# Antibody Fv variants against a bacterial SnoaL-like domain-containing protein

Target sequence: MNMNADGETAVGVVREFWRLMGTNDFHAVAAVLAEDFVLDWPQSNERIRGARNFAVLNSEYPAHGPWTFAIGRLVGGEGQAVSDVSVTDGVQQARAISFFTVVHRKITRIVEFWPEPYAAPYDRSHLVERID

Starting Fv: VH: EVQLVESGAEVKKPGSSVKVSCKASGGTSNFYFISWVRQAPGQGLEWMGRILVVYDTTRYAQKFQGRVTITADESTSTAYMELSSLRSEDTAVYYCARRDANNRRHALDYWGQGTTVTVSS VL: QSALTQPASVSGSLGQSVTISCTGTSSNIGRNGVVSWYQQHPGKAPNLMIYDSNRASGVSNRFSGSKSGNTASLTISGLQAEDEADYYCSSFTLRRGRVFGGGTKLTVL

Folding the sequences together gives this model.
Amino acid sequence: MNMNADGETAVGVVREFWRLMGTNDFHAVAAVLAEDFVLDWPQSNERIRGARNFAVLNSEYPAHGPWTFAIGRLVGGEGQAVSDVSVTDGVQQARAISFFTVVHRKITRIVEFWPEPYAAPYDRSHLVERID
Amino acid sequence: EVQLVESGAEVKKPGSSVKVSCKASGGTSNFYFISWVRQAPGQGLEWMGRILVVYDTTRYAQKFQGRVTITADESTSTAYMELSSLRSEDTAVYYCARRDANNRRHALDYWGQGTTVTVSS
Amino acid sequence: QSALTQPASVSGSLGQSVTISCTGTSSNIGRNGVVSWYQQHPGKAPNLMIYDSNRASGVSNRFSGSKSGNTASLTISGLQAEDEADYYCSSFTLRRGRVFGGGTKLTVL
Repeated sequence: MNMNADGETAVGVVREFWRLMGTNDFHAVAAVLAEDFVLDWPQSNERIRGARNFAVLNSEYPAHGPWTFAIGRLVGGEGQAVSDVSVTDGVQQARAISFFTVVHRKITRIVEFWPEPYAAPYDRSHLVERID
Repeated sequence: EVQLVESGAEVKKPGSSVKVSCKASGGTSNFYFISWVRQAPGQGLEWMGRILVVYDTTRYAQKFQGRVTITADESTSTAYMELSSLRSEDTAVYYCARRDANNRRHALDYWGQGTTVTVSS
Repeated sequence: QSALTQPASVSGSLGQSVTISCTGTSSNIGRNGVVSWYQQHPGKAPNLMIYDSNRASGVSNRFSGSKSGNTASLTISGLQAEDEADYYCSSFTLRRGRVFGGGTKLTVL
């Protein structure tokens, strides 16, 4: 069997990561995480180190229902993958943009952003239009 | 069916410590939190802290930080709460309560029978 | 630290409905807070009744929970004698951890 090993393997591993997240059994997500796994949140200047801390943090985060994760985009190459995922608990809505490094079929690093809507900073309607 | 069984009643002198145990049985998952909740006579419920048993990771209520230590032994499915520097105001029933770690609505769905700790001279 | 505020007591007649309120702040109920309700009969451990808007297993559909703004409510319809007990609300948030309300004694007349 010869897949594009790093690109296709990375996309496959990341699909499994989101499938496991969708079970809401965050302890089980360790199956695709490397022993030296880290997750960085640059927006808050925070790092989660290890699958244990990842599982604890996600298990404590309160929600009004099971989190569901819908992959909008997932692209990969050379042991890297990027996903754009819509997240909801049935009440709250969020979007995660996550950059994955995959080595030996395990995720070693995630760099993750949680974008927020913002108002246009000034009137530039002569140059832009509304999306909807 | 999950059951939580606590250790027996204790009578303690002021200034001493007490350690209460909570053995969980009957569940199929080892991925759960044990919280400790106390209730002084005629008073309400007061959360003291909790432990995620499989990872032995804790969080304490601010009021008890520095006086409470919560530990667990996953191999025996037993959690422990130790409260030090006891005062008469610590006289209470001490409950352990379980939350499945996957239940992020934070329901404490199983409770121990309670352990009465009396602090008197 | 701020507790959740419940009335000390409520009463109702057999067959009637009562509502027990639980008022907090934006930092413990209104913002990312999840609320649960516990029933406690004298001398017994608390028993989970409601978590968020869901009934715990085996709990009668006479019990319902709701939340609006910084106030959660437990409604008990068709009051029965065995509903006479103390009722506690509880919330959890990442910032505050778990807090309990002061409790409400329900008397069935």

The site on this SnoaL-like protein comprised mainly target Asn24 to His27, a helix bearing Arg52, Val56, Ser59 and Glu60, and the following loop through Tyr61, Pro62 and His64. The heavy chain covered the first two segments and shared the loop with the light chain. Residues are numbered sequentially along each chain, not by an antibody scheme.

None of these antibodies was made or assayed; all structures and outcomes were computed. Each round edited the template, meaning the best design up to that point, and was compared with it.

## Round 1: heavy-chain Y55R, light-chain G33D

Heavy-chain Y55R with light-chain G33D ranked far worse. Heavy-chain Tyr55 had hydrogen-bonded to target His27 and rested against Arg52 and Val56, while light-chain Gly33 only grazed target His64. The variant could not be placed reliably. Replacing an aromatic ring with a positive charge beside target Arg52 was a plausible cause, though the edits were not separated.

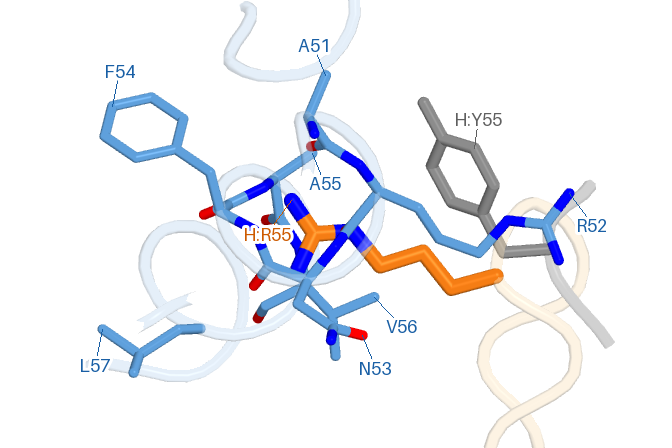
Heavy-chain Y55R overlaid on the template's pose near target Arg52 and Val56, with the old side chain gray, the new one orange and target residues blue. The close-ups each come from a single predicted structure, whose polar contacts are dashed; the text follows the consensus of the predictions, so the two can differ.

## Round 2: heavy-chain R105A, light-chain D52G

Predicted binding was reduced by heavy-chain R105A with light-chain D52G. Both original residues had hydrogen-bonded to target His64, the arginine to its backbone. Alanine and glycine have no side-chain groups for such bonds, so the hold on this loop probably loosened, but no dependable pose was available to confirm it.

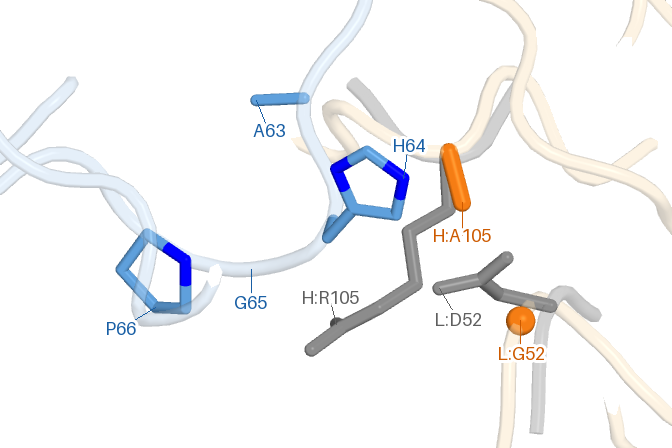
Heavy-chain R105A and light-chain D52G beside target Ala63 to Pro66.

## Round 3: heavy-chain T57D

Heavy-chain T57D gave a far better predicted binder and became the template. Threonine had scarcely reached target Arg52 and Val56, whereas aspartate formed a salt bridge with the first and lay against the second. Heavy-chain Tyr55 added a backbone hydrogen bond to target Arg52, and heavy-chain Arg104 exchanged its bond to target Asn24 for bonds to the helix backbone. A negative charge facing the target's arginine likely helped seat CDR-H2.

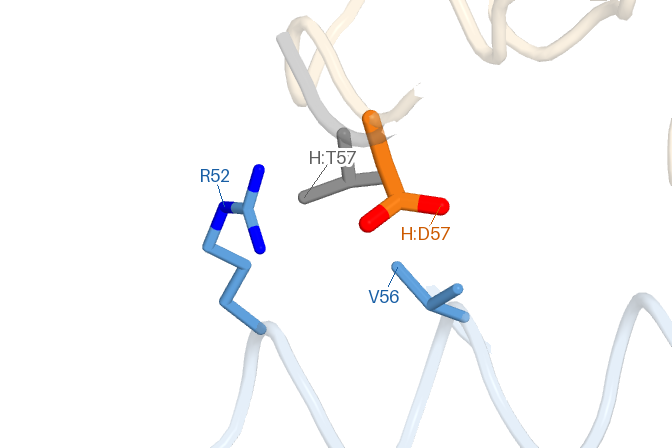
Heavy-chain T57D with target Arg52 and Val56.

## Round 4: heavy-chain F33N, light-chain L94V

The predicted effect of heavy-chain F33N with light-chain L94V was negative. Asparagine lost the phenylalanine's contact with target Ser59, and the shorter valine kept target Tyr61 and Pro62 but no longer reached Glu60. Heavy-chain Phe31 and Tyr55 also came away from target His27. Either reduction in size might have loosened the fit.

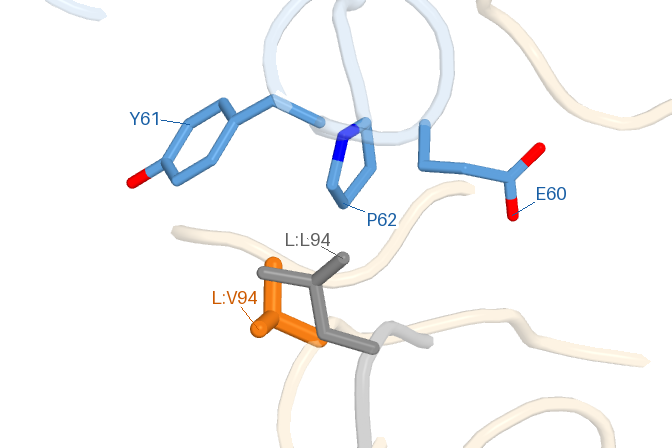
Light-chain L94V next to target Glu60, Tyr61 and Pro62.

## Round 5: heavy-chain L52R and D56Y

Together, heavy-chain L52R and D56Y produced a much poorer predicted binder. The leucine had covered target Val56, and the aspartate had been just within reach of target Arg52. The new pose was too uncertain to interpret. Burying a charge against valine, or making the loop more positive near an arginine, could have been responsible.

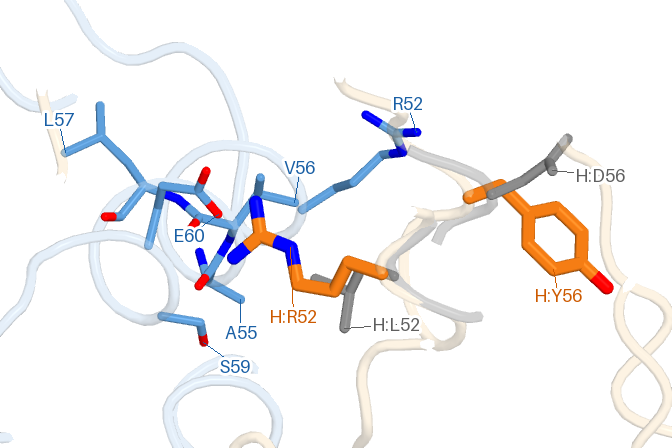
Heavy-chain L52R and D56Y overlaid on the template's pose near target Arg52, Val56 and Glu60.

## Round 6: light-chain R31K and L94K

The light-chain pair R31K and L94K ranked worse. Light-chain position 31 kept its hydrogen bond to target His64, which used the antibody's backbone. Light-chain Lys94 touched only target Tyr61, where leucine had also met Glu60 and Pro62. That lost packing seemed the likelier cause, though neither edit was tried alone.

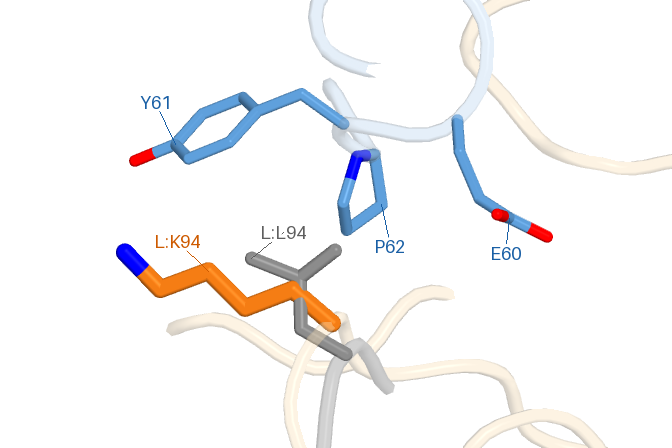
Light-chain L94K facing target Glu60, Tyr61 and Pro62.

## Round 7: light-chain L94G

Light-chain L94G alone reduced predicted binding. Glycine made no lasting contact where leucine had spanned target Glu60 to Pro62. Other contacts shifted too, with heavy-chain Arg104 leaving target Ala63. This single edit suggested that the leucine's nonpolar bulk helped hold the target loop in position.

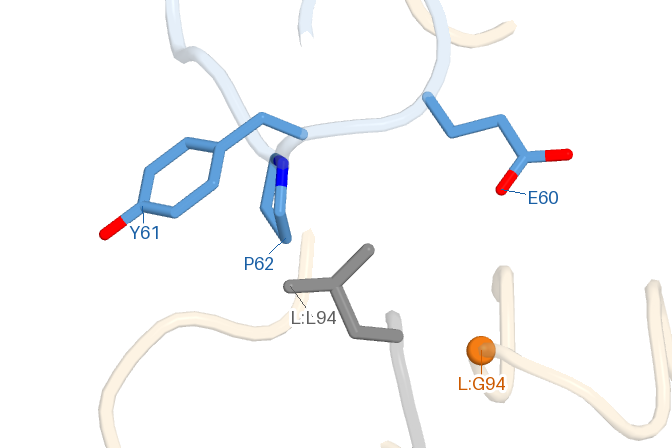
Light-chain L94G beside target Glu60, Tyr61 and Pro62.

## Round 8: heavy-chain D57T and R105S

Heavy-chain D57T with R105S had a strongly negative predicted effect. Threonine gave up the salt bridge to target Arg52, and serine lost the arginine's hold on target His64, only brushing Ala63. Reversing round 3 probably explained much of the drop, although the serine may have contributed.

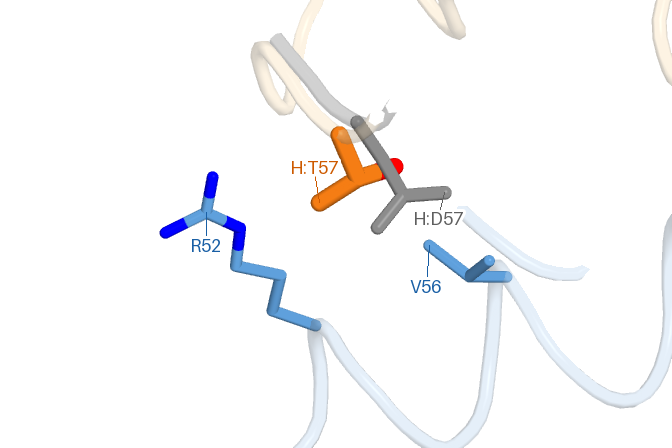
Heavy-chain D57T near target Arg52 and Val56.

## Round 9: heavy-chain R105S and H106N

With heavy-chain R105S and H106N, predicted binding was essentially unchanged, and the template was kept. Serine again lost target His64, but asparagine preserved the histidine's hydrogen bond to the target Glu60 backbone and its contact with Pro62. Light-chain Val34 gained contact with target His64, perhaps compensating. Heavy-chain Arg105 thus appeared dispensable in this setting.

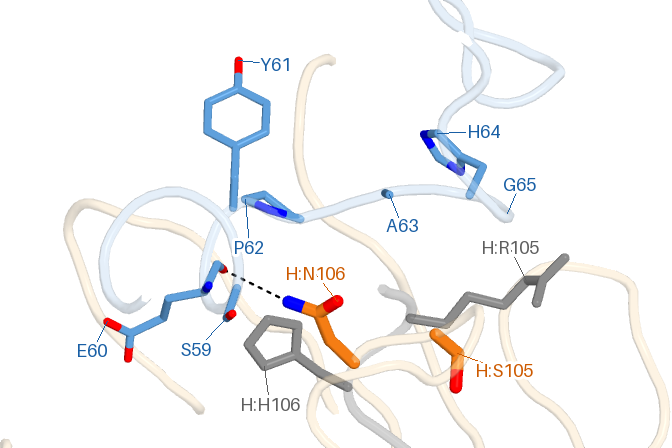
Heavy-chain H106N and R105S along target Ser59 to Gly65.

## Round 10: heavy-chain D57T and R104K

Combining heavy-chain D57T and R104K gave a poorer predicted binder. Threonine touched target Arg52 without a salt bridge. Heavy-chain Arg104 had reached target Phe26 and bonded to the backbone of Asn58, Ser59 and Tyr61, while lysine met only target Pro66. Lysine's amine probably could not reproduce the guanidinium's bonding, but the loss of aspartate could itself account for the result.

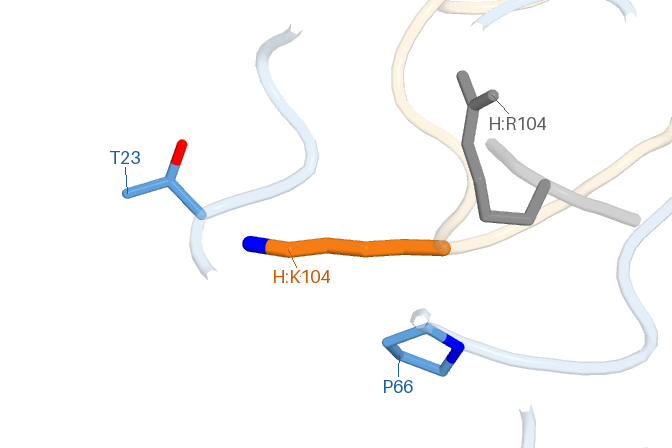
Heavy-chain R104K near target Thr23 and Pro66, with the template overlaid on the variant's pose.

## Round 11: heavy-chain F31Y

Heavy-chain F31Y ranked about level with the template and was not carried forward. The ring stayed against target His27, and the added hydroxyl allowed a hydrogen bond to target Ser59. Meanwhile heavy-chain Arg104 lost contacts with target Ser59 and Ala63, which may have offset the gain.

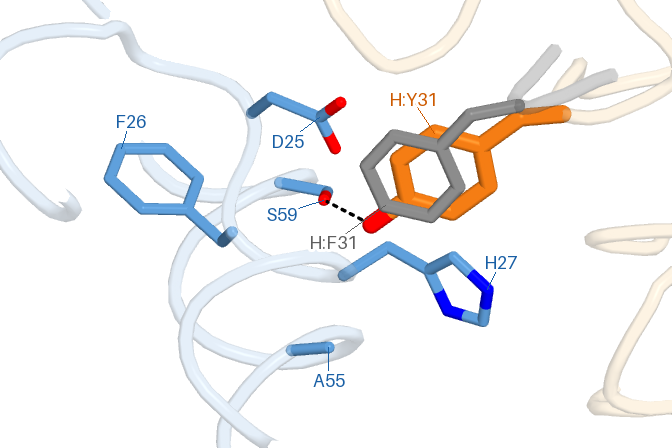
Heavy-chain F31Y among target Asp25, His27 and Ser59.

## Round 12: heavy-chain D57S and R105S

Predicted binding was reduced when heavy-chain D57S accompanied R105S. Heavy-chain Ser57 still touched target Val56 but had no charge to pair with Arg52, and heavy-chain Ser105 lost target His64. The salt bridge from heavy-chain Arg59 to target Glu60 also disappeared. Since R105S had been tolerated in round 9, the missing aspartate was the stronger suspect.

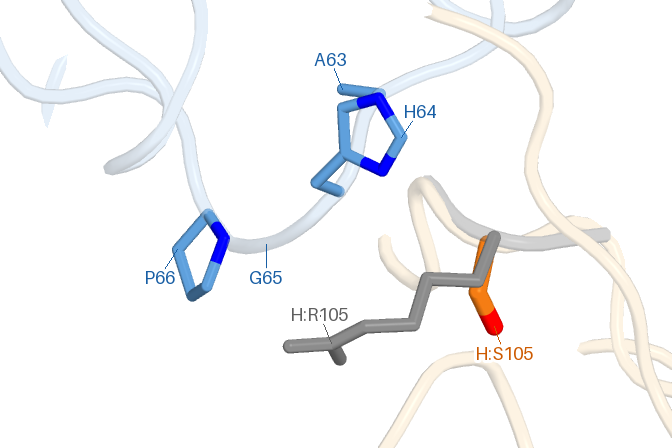
Heavy-chain R105S next to target Ala63 to Pro66.

## Round 13: heavy-chain F33P, light-chain L94H

The variant carrying heavy-chain F33P and light-chain L94H ranked far worse. Phenylalanine had lain against target Ser59 and leucine against target Glu60 to Pro62, but their replacements could not be located with confidence. Proline may have distorted CDR-H1, or the more polar histidine may have fitted the leucine's place poorly.

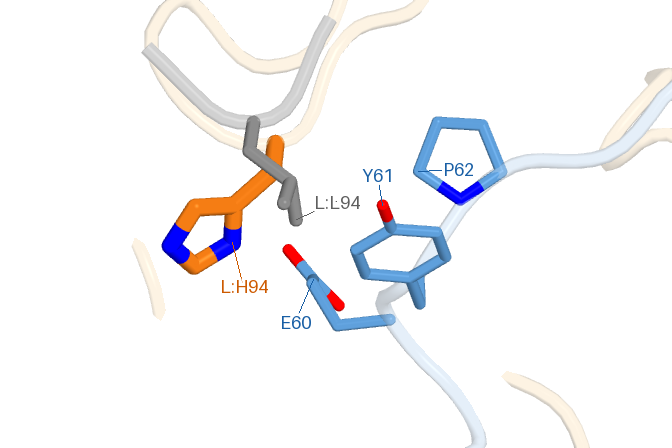
Light-chain L94H overlaid on the template's pose at target Glu60, Tyr61 and Pro62.

## Round 14: heavy-chain N102R, light-chain R31P

Heavy-chain N102R with light-chain R31P improved predicted binding, and both edits entered the template. The longer arginine kept the asparagine's contact with target Asp25 and extended to Asn24. Light-chain Pro31 retained the backbone hydrogen bond to target His64. Positive charge near target Asp25 or a stiffer CDR-L1 might have helped, but neither edit was isolated.

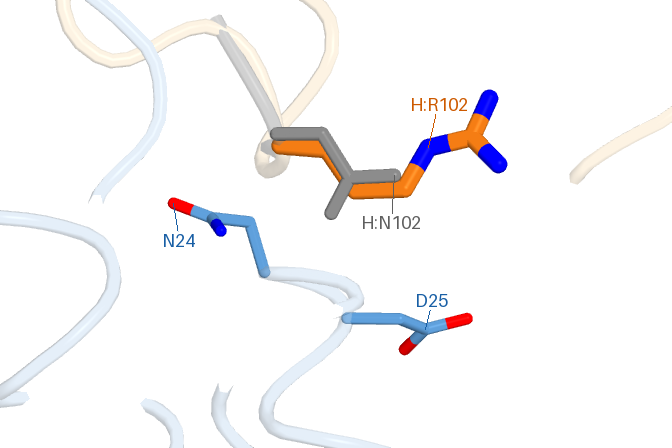
Heavy-chain N102R with target Asn24 and Asp25.

## Round 15: heavy-chain R102K and R104Q

The predicted effect of heavy-chain R102K with R104Q was roughly neutral, so the template stood. Lysine kept target Asp25 but lost Asn24. Glutamine touched only target Ala63, giving up the arginine's hydrogen bonds and its contacts with target Phe26 and Ser59. The contacts did not explain why these losses cost so little.

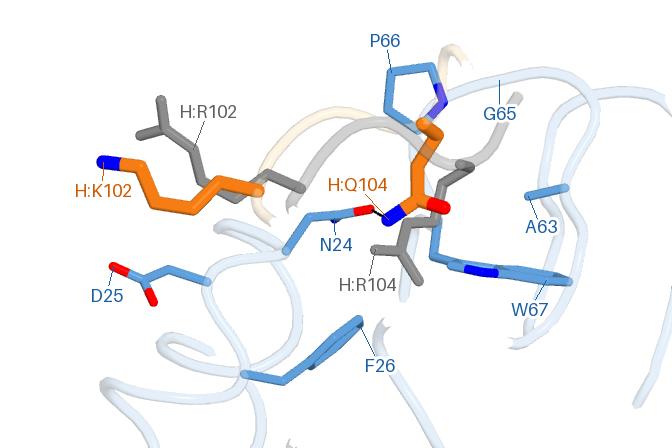
Heavy-chain R104Q and R102K near target Asn24, Asp25, Phe26 and Ala63.

## The final design

The best design overall came from round 14: VH: EVQLVESGAEVKKPGSSVKVSCKASGGTSNFYFISWVRQAPGQGLEWMGRILVVYDDTRYAQKFQGRVTITADESTSTAYMELSSLRSEDTAVYYCARRDARNRRHALDYWGQGTTVTVSS VL: QSALTQPASVSGSLGQSVTISCTGTSSNIGPNGVVSWYQQHPGKAPNLMIYDSNRASGVSNRFSGSKSGNTASLTISGLQAEDEADYYCSSFTLRRGRVFGGGTKLTVL

It carried heavy-chain T57D and N102R and light-chain R31P, ranked far better than the start, and had a confidently predicted interface. In its model, heavy-chain Asp57 lay against target Val56, but the salt bridge to Arg52 was not evident, leaving that pairing less certain than the preference for aspartate.

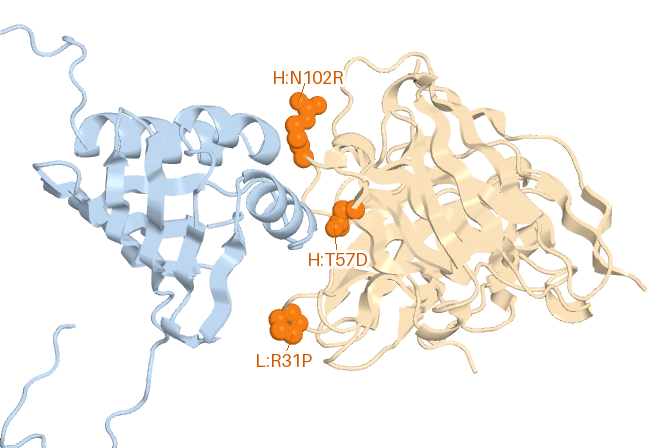
The whole final complex, with the target pale blue, the binder pale orange and side chains that differ from the start as orange spheres.

## What this target wanted from a binder

Along the target helix, the predictions favored aspartate at heavy-chain position 57, near target Arg52. The best design also kept heavy-chain Tyr55 and Leu52 over target Val56, heavy-chain Phe33 on target Ser59, and an aromatic ring at heavy-chain position 31 against target His27. Heavy-chain Arg50 and Arg59 paired with target Glu60, though neither was varied.

At the target loop, the predictions favored leucine at light-chain position 94, across target Glu60 to Pro62, and probably a hydrogen-bonding partner for target His64, such as light-chain Asp52. A long basic side chain at heavy-chain position 102 was favored in combination with light-chain Pro31. Heavy-chain positions 104 to 106 accepted some polar replacements in paired edits.

The predictions argued against removing heavy-chain Asp57 or shrinking light-chain Leu94. With less certainty about the individual edits, they also disfavored adding positive charge to CDR-H2 near target Arg52, replacing heavy-chain Phe33, and removing both side-chain hydrogen bonds to target His64 at once.